Student: A phenylalanine sits amid charged residues at this site on shikimate kinase from Actinomycetes. How does a minibinder meet it?

The target is: MSLIYVTGLSGTGKSAVLKELRARGFCARGVDEDAFADWISRATGERAELDRDDPDLDRHVWFAAHDWVLSVERITALHAEAQRLGEPVFLCGVAAGDDKVWHLFAKVVALVADAPTVTARLAARGEGYGSSPEELAAILGWHTTFEANYRRFGATIVDAVQPLGRVVDQVIAEASS

The starting binder is: MTYDELFDEFEEALRELKKKGKTFEDAKKLFDEYLEKVKKNFPESVEEFEYFRNVIKYKFERL

Backbone model:
């Protein structure tokens, strides 16, 4: 059977889609939630661990030196599991390096949302990156770039402005087509 | 011409190959031809274009 990649940037509802797929009885895994990515040092190419409890951690320095990268090994194993199960398996999330595992996905679905929706969802969170006009503009630029790229890759674009049930209906329909 | 315009030209050429019933091997050759154009004209975009090497089969099959 098939491995389906459901991707999107923050504000597009990947975690909600993951939860709803599971609630409907589908086999679904989260990139972050189920450990399908690793931090990789840009300098060495080796796995590194982020110690979030380190009081001396400078997050800007860390993120400048490391990438959050899909695990080829674990996604290859997930693909083999999907073939054995005989039913669709959904991988929900986002990380770098999806080109290295793209051949394992039967379908790629990119969740996108418009600028007002992303703005409203970030405002509802209150704190964190995106609280200044400059940070918001950067985030909206990333969403625009992401959508353009995934259209070029041939991914199926799903409008995440829709109610969650409609979004998940479309994700499931893509898995069957 | 910009990188985006060159990419659009590449995409149209892929659609023509698909329309004519050409194979993924033809799409690979087309990719390599356009990669040489990107190397010559937009060297800063080579890494971005190389990303499509691993995606082109998926894209071509769905045109």
């Amino acid at each position: 059977m098939s491995l389906i990649y459901v991707t999107g940037l923050s504000g597009t509802g990947k975690s909600a889609v993951l939860k709803e797929l599971r609630a409907r009885g589908f086999c679904a895994r989260g990139v972050d939630e189920d450990a399908f990515a690793d931090w990789i040092s840009r300098a060495t190419g080796e796995r590194a661990e982020l110690d979030r409890d380190d009081p001396d951690l400078d997050r800007h320095v860390w993120f400048a030196a490391h990438d959050w990268v899909l695990s080829v090994e674990r996604i290859t194993a997930l693909h083999a599991e999907a073939q054995r199960l005989g039913e669709p398996v959904f991988l929900c999330g986002v990380a770098a390096g999806d080109d290295k595992v793209w051949h394992l996905f039967a379908k790629v679905v990119a969740l996108v949302a418009d600028a007002p929706t992303v703005t409203a969802r970030l405002a509802a969170r209150g704190e964190g990156y995106g609280s200044s006009p400059e940070e918001l503009a950067a985030i909206l630029g990333w969403h625009t770039t992401f959508e353009a790229n995934y259209r070029r890759f041939g991914a199926t674009i799903v409008d995440a402005v829709q109610p969650l049930g409609r979004v998940v209906d479309q994700v499931i329909a893509e898995a069957s087509s | 011409m910009t990188y985006d315009e060159l990419f659009d030209e590449f995409e149209e050429a892929l659609r023509e190959l698909k329309k004519k019933g050409k194979t993924f091997e033809d799409a690979k050759k087309l990719f390599d031809e356009y990669l040489e154009k990107v190397k010559k004209n937009f060297p800063e975009s080579v890494e971005e274009f190389e990303y499509f090497r691993n995606v082109i089969k998926y894209k071509f099959e769905r045109l």

Tutor: All the structures and outcomes here are computed, not measured. The binder has 63 residues, so higher numbers belong to the target. That phenylalanine, F153, meets Y51, F52, V55 and K59 of the binder's third helix. N54, Y58 and R62 extend this face, while D4 and F7 on the first helix reach the target's R152. Each variant is compared with its parent, the best design so far.

Student: Does Y51W with R62A improve binding?

Tutor: No, predicted binding is far worse, with no reliable placement on the target. In the parent, Y51 hydrogen-bonds to D98 and the D99 backbone, and R62 to the A106 backbone. Tryptophan lacks the hydroxyl and alanine the reach, so either could be responsible.

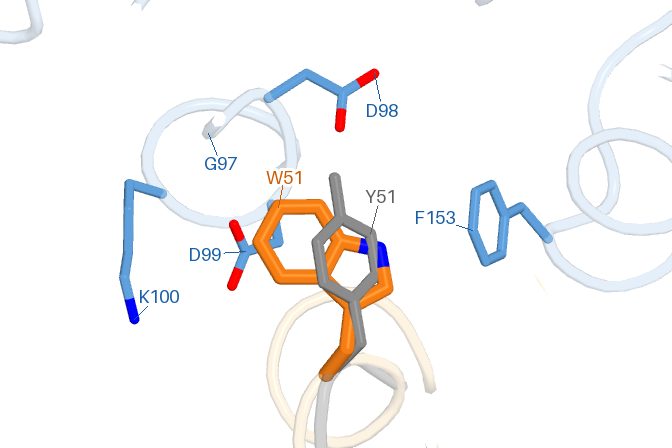
Y51W laid onto the parent's pose, with the old side chain gray, the new one orange, and target residues including D98, D99 and F153 blue. Dashes in these pictures mark polar contacts in a single prediction; the text goes by what most predictions agree on, which may be fewer bonds.

Student: Does D4N with R62M make this a weaker binder?

Tutor: Yes, far weaker in the prediction, which finds no convincing complex. Asparagine cannot keep D4's salt bridge to R152, and methionine cannot donate R62's hydrogen bond.

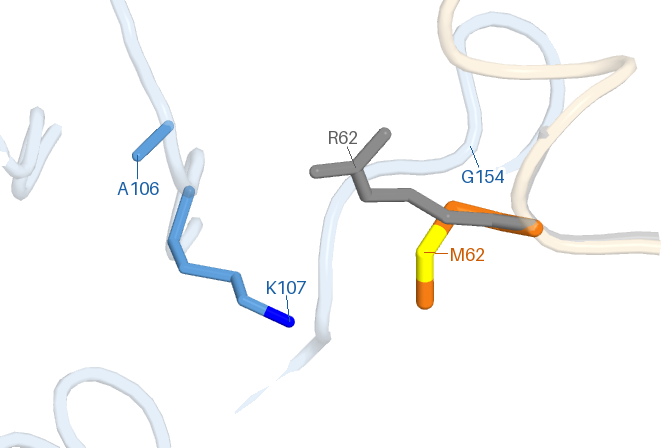
R62M laid onto the parent's pose near target A106, K107 and G154.

Student: What consequence does E11D with F52L have?

Tutor: Predicted binding becomes stronger, and both mutations carry forward. E11 on the first helix only grazes R152, and D11 makes no lasting contact. Leucine rests against F153 as phenylalanine does, while N54 loses its hydrogen bond to D99. These contacts don't explain the gain.

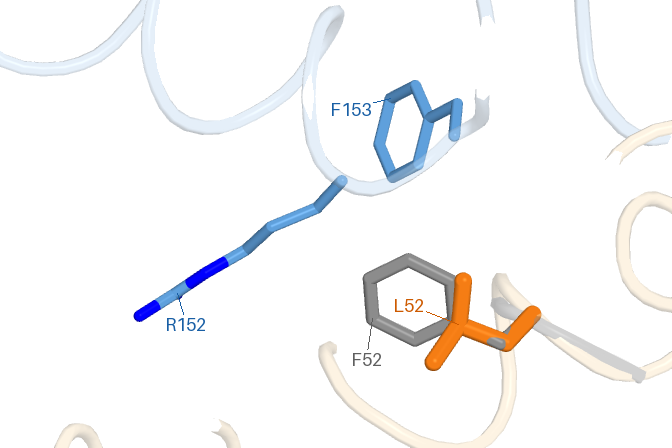
F52L beside target R152 and F153.

Student: How would Y3W with E48M change the interaction?

Tutor: It is expected to strengthen it, making this the new parent. Position 3 just brushes R152 either way. On the third helix, E48 hardly reaches N149 and R152, whereas methionine settles against both and F153, suggesting that this patch rewards nonpolar coverage. Hydrogen bonds also form from Y51 to the D99 backbone and from N54 to D99.

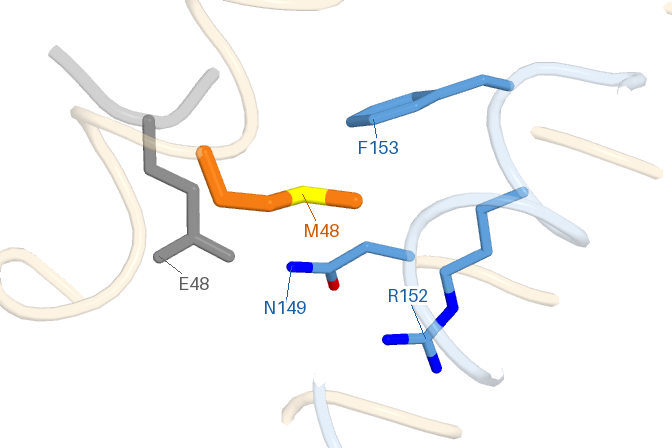
E48M beside target N149, R152 and F153.

Student: Does Y58H with R62D reduce affinity?

Tutor: Yes, computed affinity falls sharply, and the binder's position becomes uncertain. Y58 lies against W102, K107 and V108 and hydrogen-bonds to the V108 backbone. Histidine may be too short for that, and aspartate cannot replace R62 as a donor to A106.

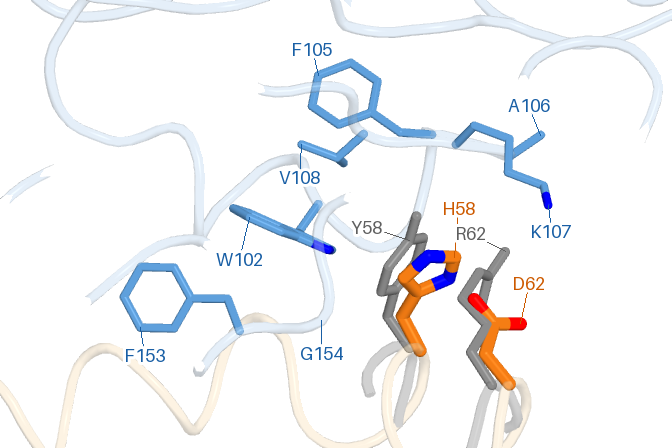
Y58H and R62D laid onto the parent's pose near target W102, A106, K107 and V108.

Student: Would the N54F, V55R variant bind less well than the parent?

Tutor: Yes, it is modelled to bind far less well, with no dependable arrangement. Phenylalanine cannot make N54's hydrogen bond to D99. V55 nestles among D99, W102 and F153, where a long, charged arginine probably fits poorly.

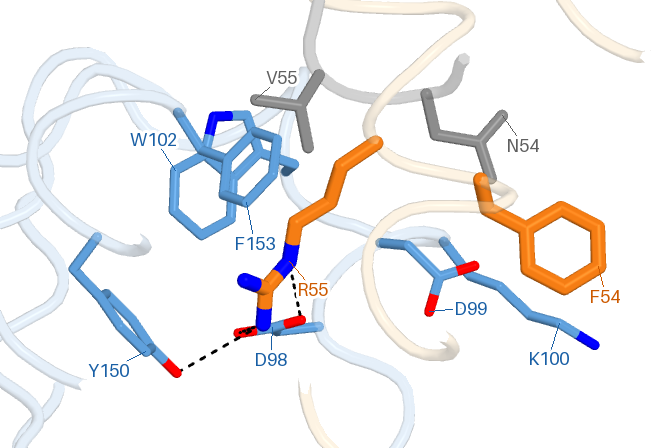
V55R and N54F near target D99, W102 and F153.

Student: Does F7W with R62Y improve binding?

Tutor: No, it makes predicted binding far worse, leaving no trustworthy structure. F7 leans on R152, and tryptophan may crowd that spot. Alternatively, a rigid tyrosine may fail to reproduce R62's bond to A106.

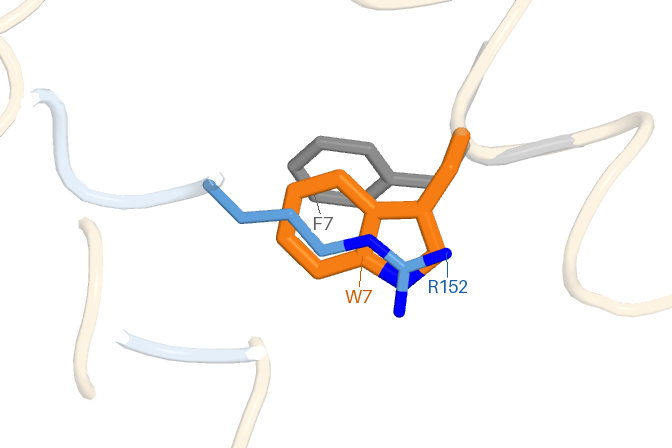
F7W laid onto the parent's pose beside target R152.

Student: Does Y51F with K59L make the binder weaker?

Tutor: Yes, much weaker as modelled, and no clear binding mode emerges. Phenylalanine lacks the hydroxyl that Y51 offers D98 and D99. K59 lies along R152 and F153 and hydrogen-bonds to the R152 backbone, which leucine's side chain cannot do.

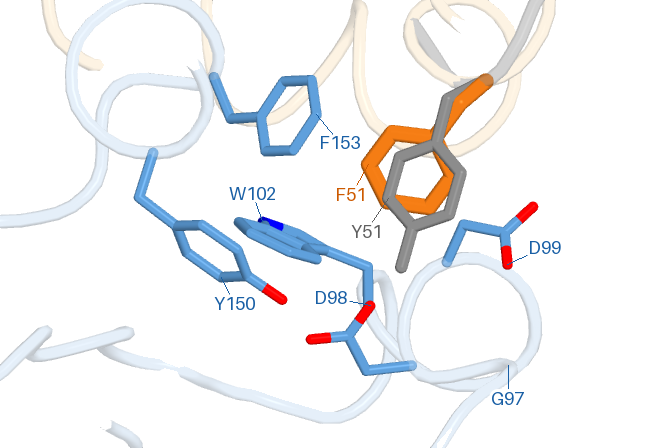
Y51F laid onto the parent's pose near target D98, D99 and F153.

Student: What does M48R with Y51F do to binding?

Tutor: Predicted binding becomes far weaker. R48 trades methionine's packing for a positive charge near R152, probably a repulsion. F51 still touches D99 and F153 but makes neither hydrogen bond, and V55 loses contact with D99.

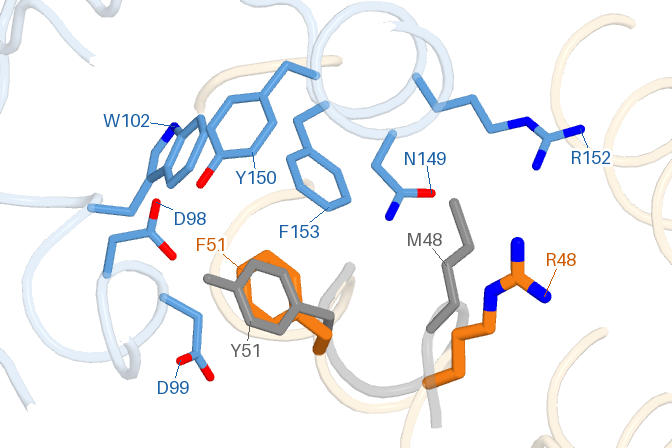
Y51F and M48R near target D98, D99, R152 and F153.

Student: How would A13K with M48E change the interaction?

Tutor: It would weaken it, by the prediction. Position 13 on the first helix has no persistent target contact either way. Glutamate at 48 merely skims N149, and Y51 loses its bond to the D99 backbone. A negative charge near R152 sounds attractive, but apparently doesn't replace methionine's packing.

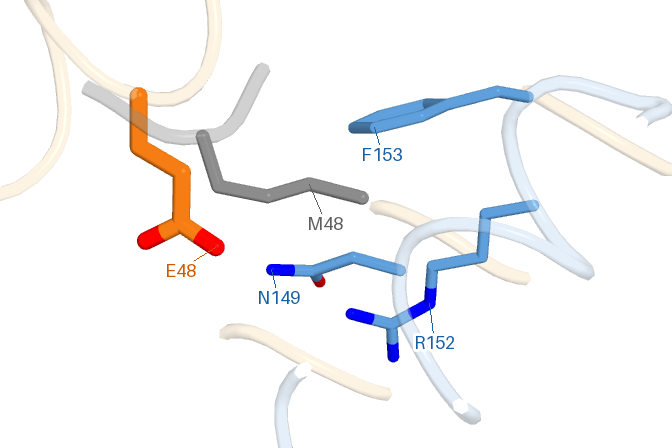
M48E beside target N149, R152 and F153.

Student: Does K59W with R62M reduce affinity?

Tutor: Yes, expected affinity drops greatly, and the binder cannot be placed with confidence. K59 and R62 donate hydrogen bonds to the target backbone at R152 and A106. Two largely nonpolar replacements plausibly loosen this end of the helix.

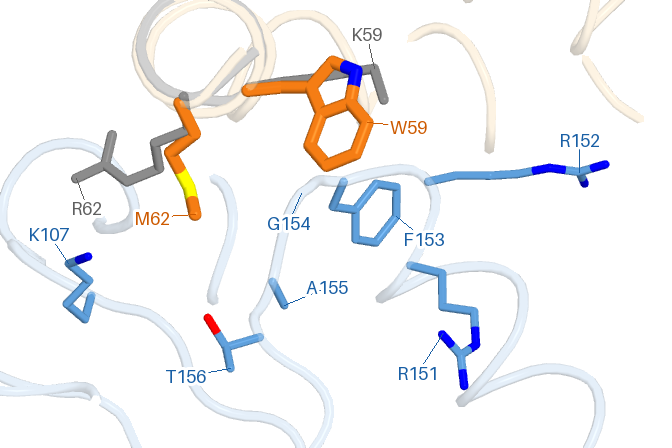
K59W and R62M laid onto the parent's pose near target K107, R152 and F153.

Student: Would the M48L, K59R variant bind less well than the parent?

Tutor: Yes, far less well in the prediction, although both mutations look conservative. Leucine keeps N149 and F153 but loses R152. Arginine keeps only F153, giving up lysine's packing and backbone bond at R152. Y51's bond to the D99 backbone also goes. The reduced hold on R152 is a likely cause.

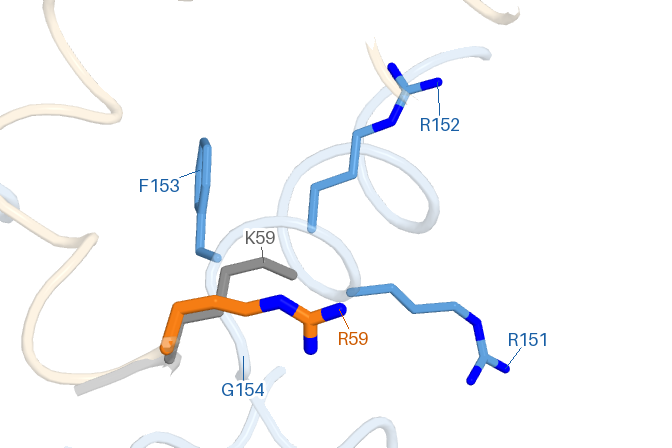
K59R beside target R152 and F153.

Student: Does Y51F with K59R improve binding?

Tutor: No, computed binding is worse. F51 touches D98, D99, W102 and F153 but forms no hydrogen bonds. Here R59 retains the R152 backbone bond and loses F153. Broader ring contact seems insufficient to offset those losses.

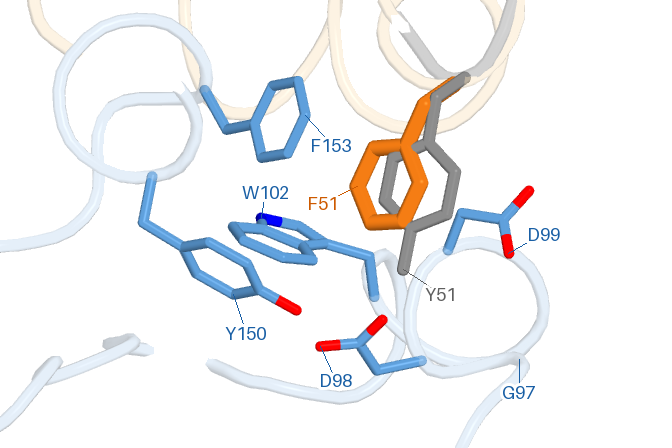
Y51F among target D98, D99, W102 and F153.

Student: Does F7Y with K59R make this a weaker binder?

Tutor: Yes, it is predicted to be weaker. Y7 adds a hydrogen bond to the R152 backbone, but R59 loses its own and touches only F153. M48 also slips from N149 and R152, and Y51 loses its D99 backbone bond. The new bond apparently cannot repay all that.

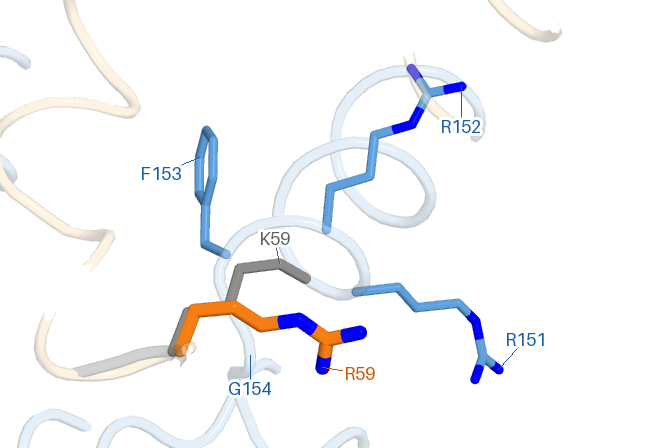
K59R near target R151, R152 and F153.

Student: What consequence does M48F with F49M have?

Tutor: Modelled binding becomes stronger, and both mutations join the parent. F48 covers N149, R152 and F153 as methionine does, while position 49 has no stable target contact before or after. Y51 gains contact with W102 and loses its D99 backbone bond. A flat ring may suit the target's arginine and phenylalanine better, though F49M could contribute indirectly.

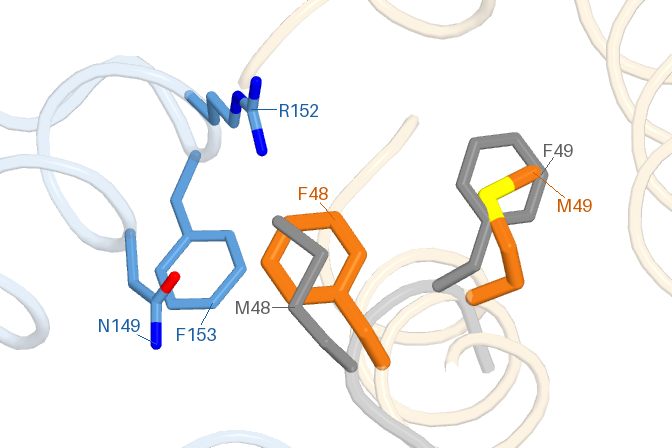
M48F and F49M with target N149, R152 and F153.

Student: How would N54D with Y58F change the interaction?

Tutor: It is expected to weaken it severely, with no well-defined complex. N54 hydrogen-bonds to D99, which an aspartate would probably repel. Y58F keeps the ring but removes the hydroxyl that bonds to the V108 backbone.

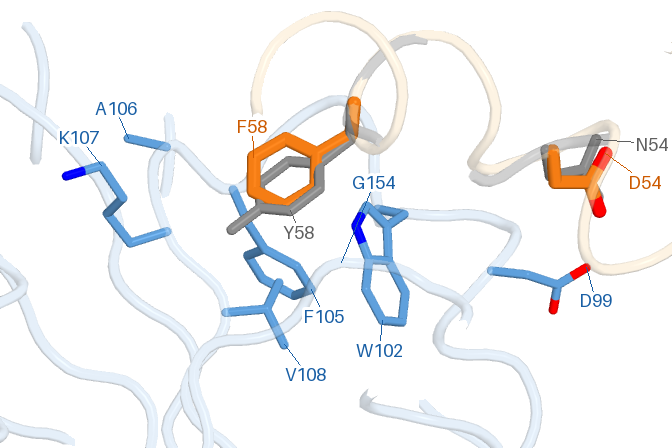
Y58F and N54D laid onto the parent's pose near target D99, W102 and V108.

Student: Does N54Q with V55G reduce affinity?

Tutor: Yes, predicted affinity falls steeply, and the binding geometry is unresolved. Glutamine keeps the amide but may overshoot D99. Glycine removes the side chain that meets D99, W102 and F153, and can also destabilize a helix.

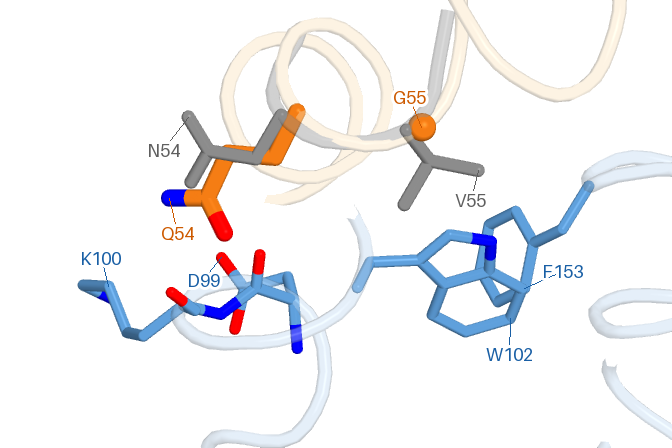
N54Q and V55G near target D99, W102 and F153.

Student: Which design comes out best overall?

Tutor: The one carrying Y3W, E11D, E48F, F49M and F52L. It is predicted to bind far better than the start, with a confidently modelled interface.

Its sequence is: MTWDELFDEFDEALRELKKKGKTFEDAKKLFDEYLEKVKKNFPESVEFMEYLRNVIKYKFERL

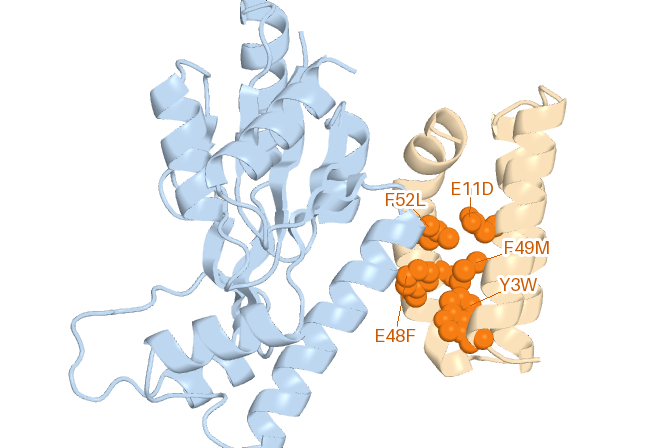
The whole final complex, with the target pale blue, the binder pale orange, and side chains that differ from the start as orange spheres.

Student: So what does this target want from a binder?

Tutor: The mutations come in pairs, so individual preferences are inferences. The predictions favor a helix that surrounds the target's F153 with nonpolar side chains: phenylalanine at 48, also covering N149 and R152, leucine at 52, and a compact valine at 55 beside W102.

Around these, they favor hydrogen-bond donors: Y51 for D98, N54 for D99, Y58 for the V108 backbone and K59 for the R152 backbone. D4 and F7 hold R152 from the first helix. Every variant replacing R62 fares far worse, although in the final design it rests against the like-charged K107 without its A106 bond, so its role is uncertain.

They disfavor removing the hydroxyls at 51 or 58, putting either charge at 48, placing an acid opposite D99, and using glycine or arginine at 55. Even arginine for lysine at 59 appears best avoided.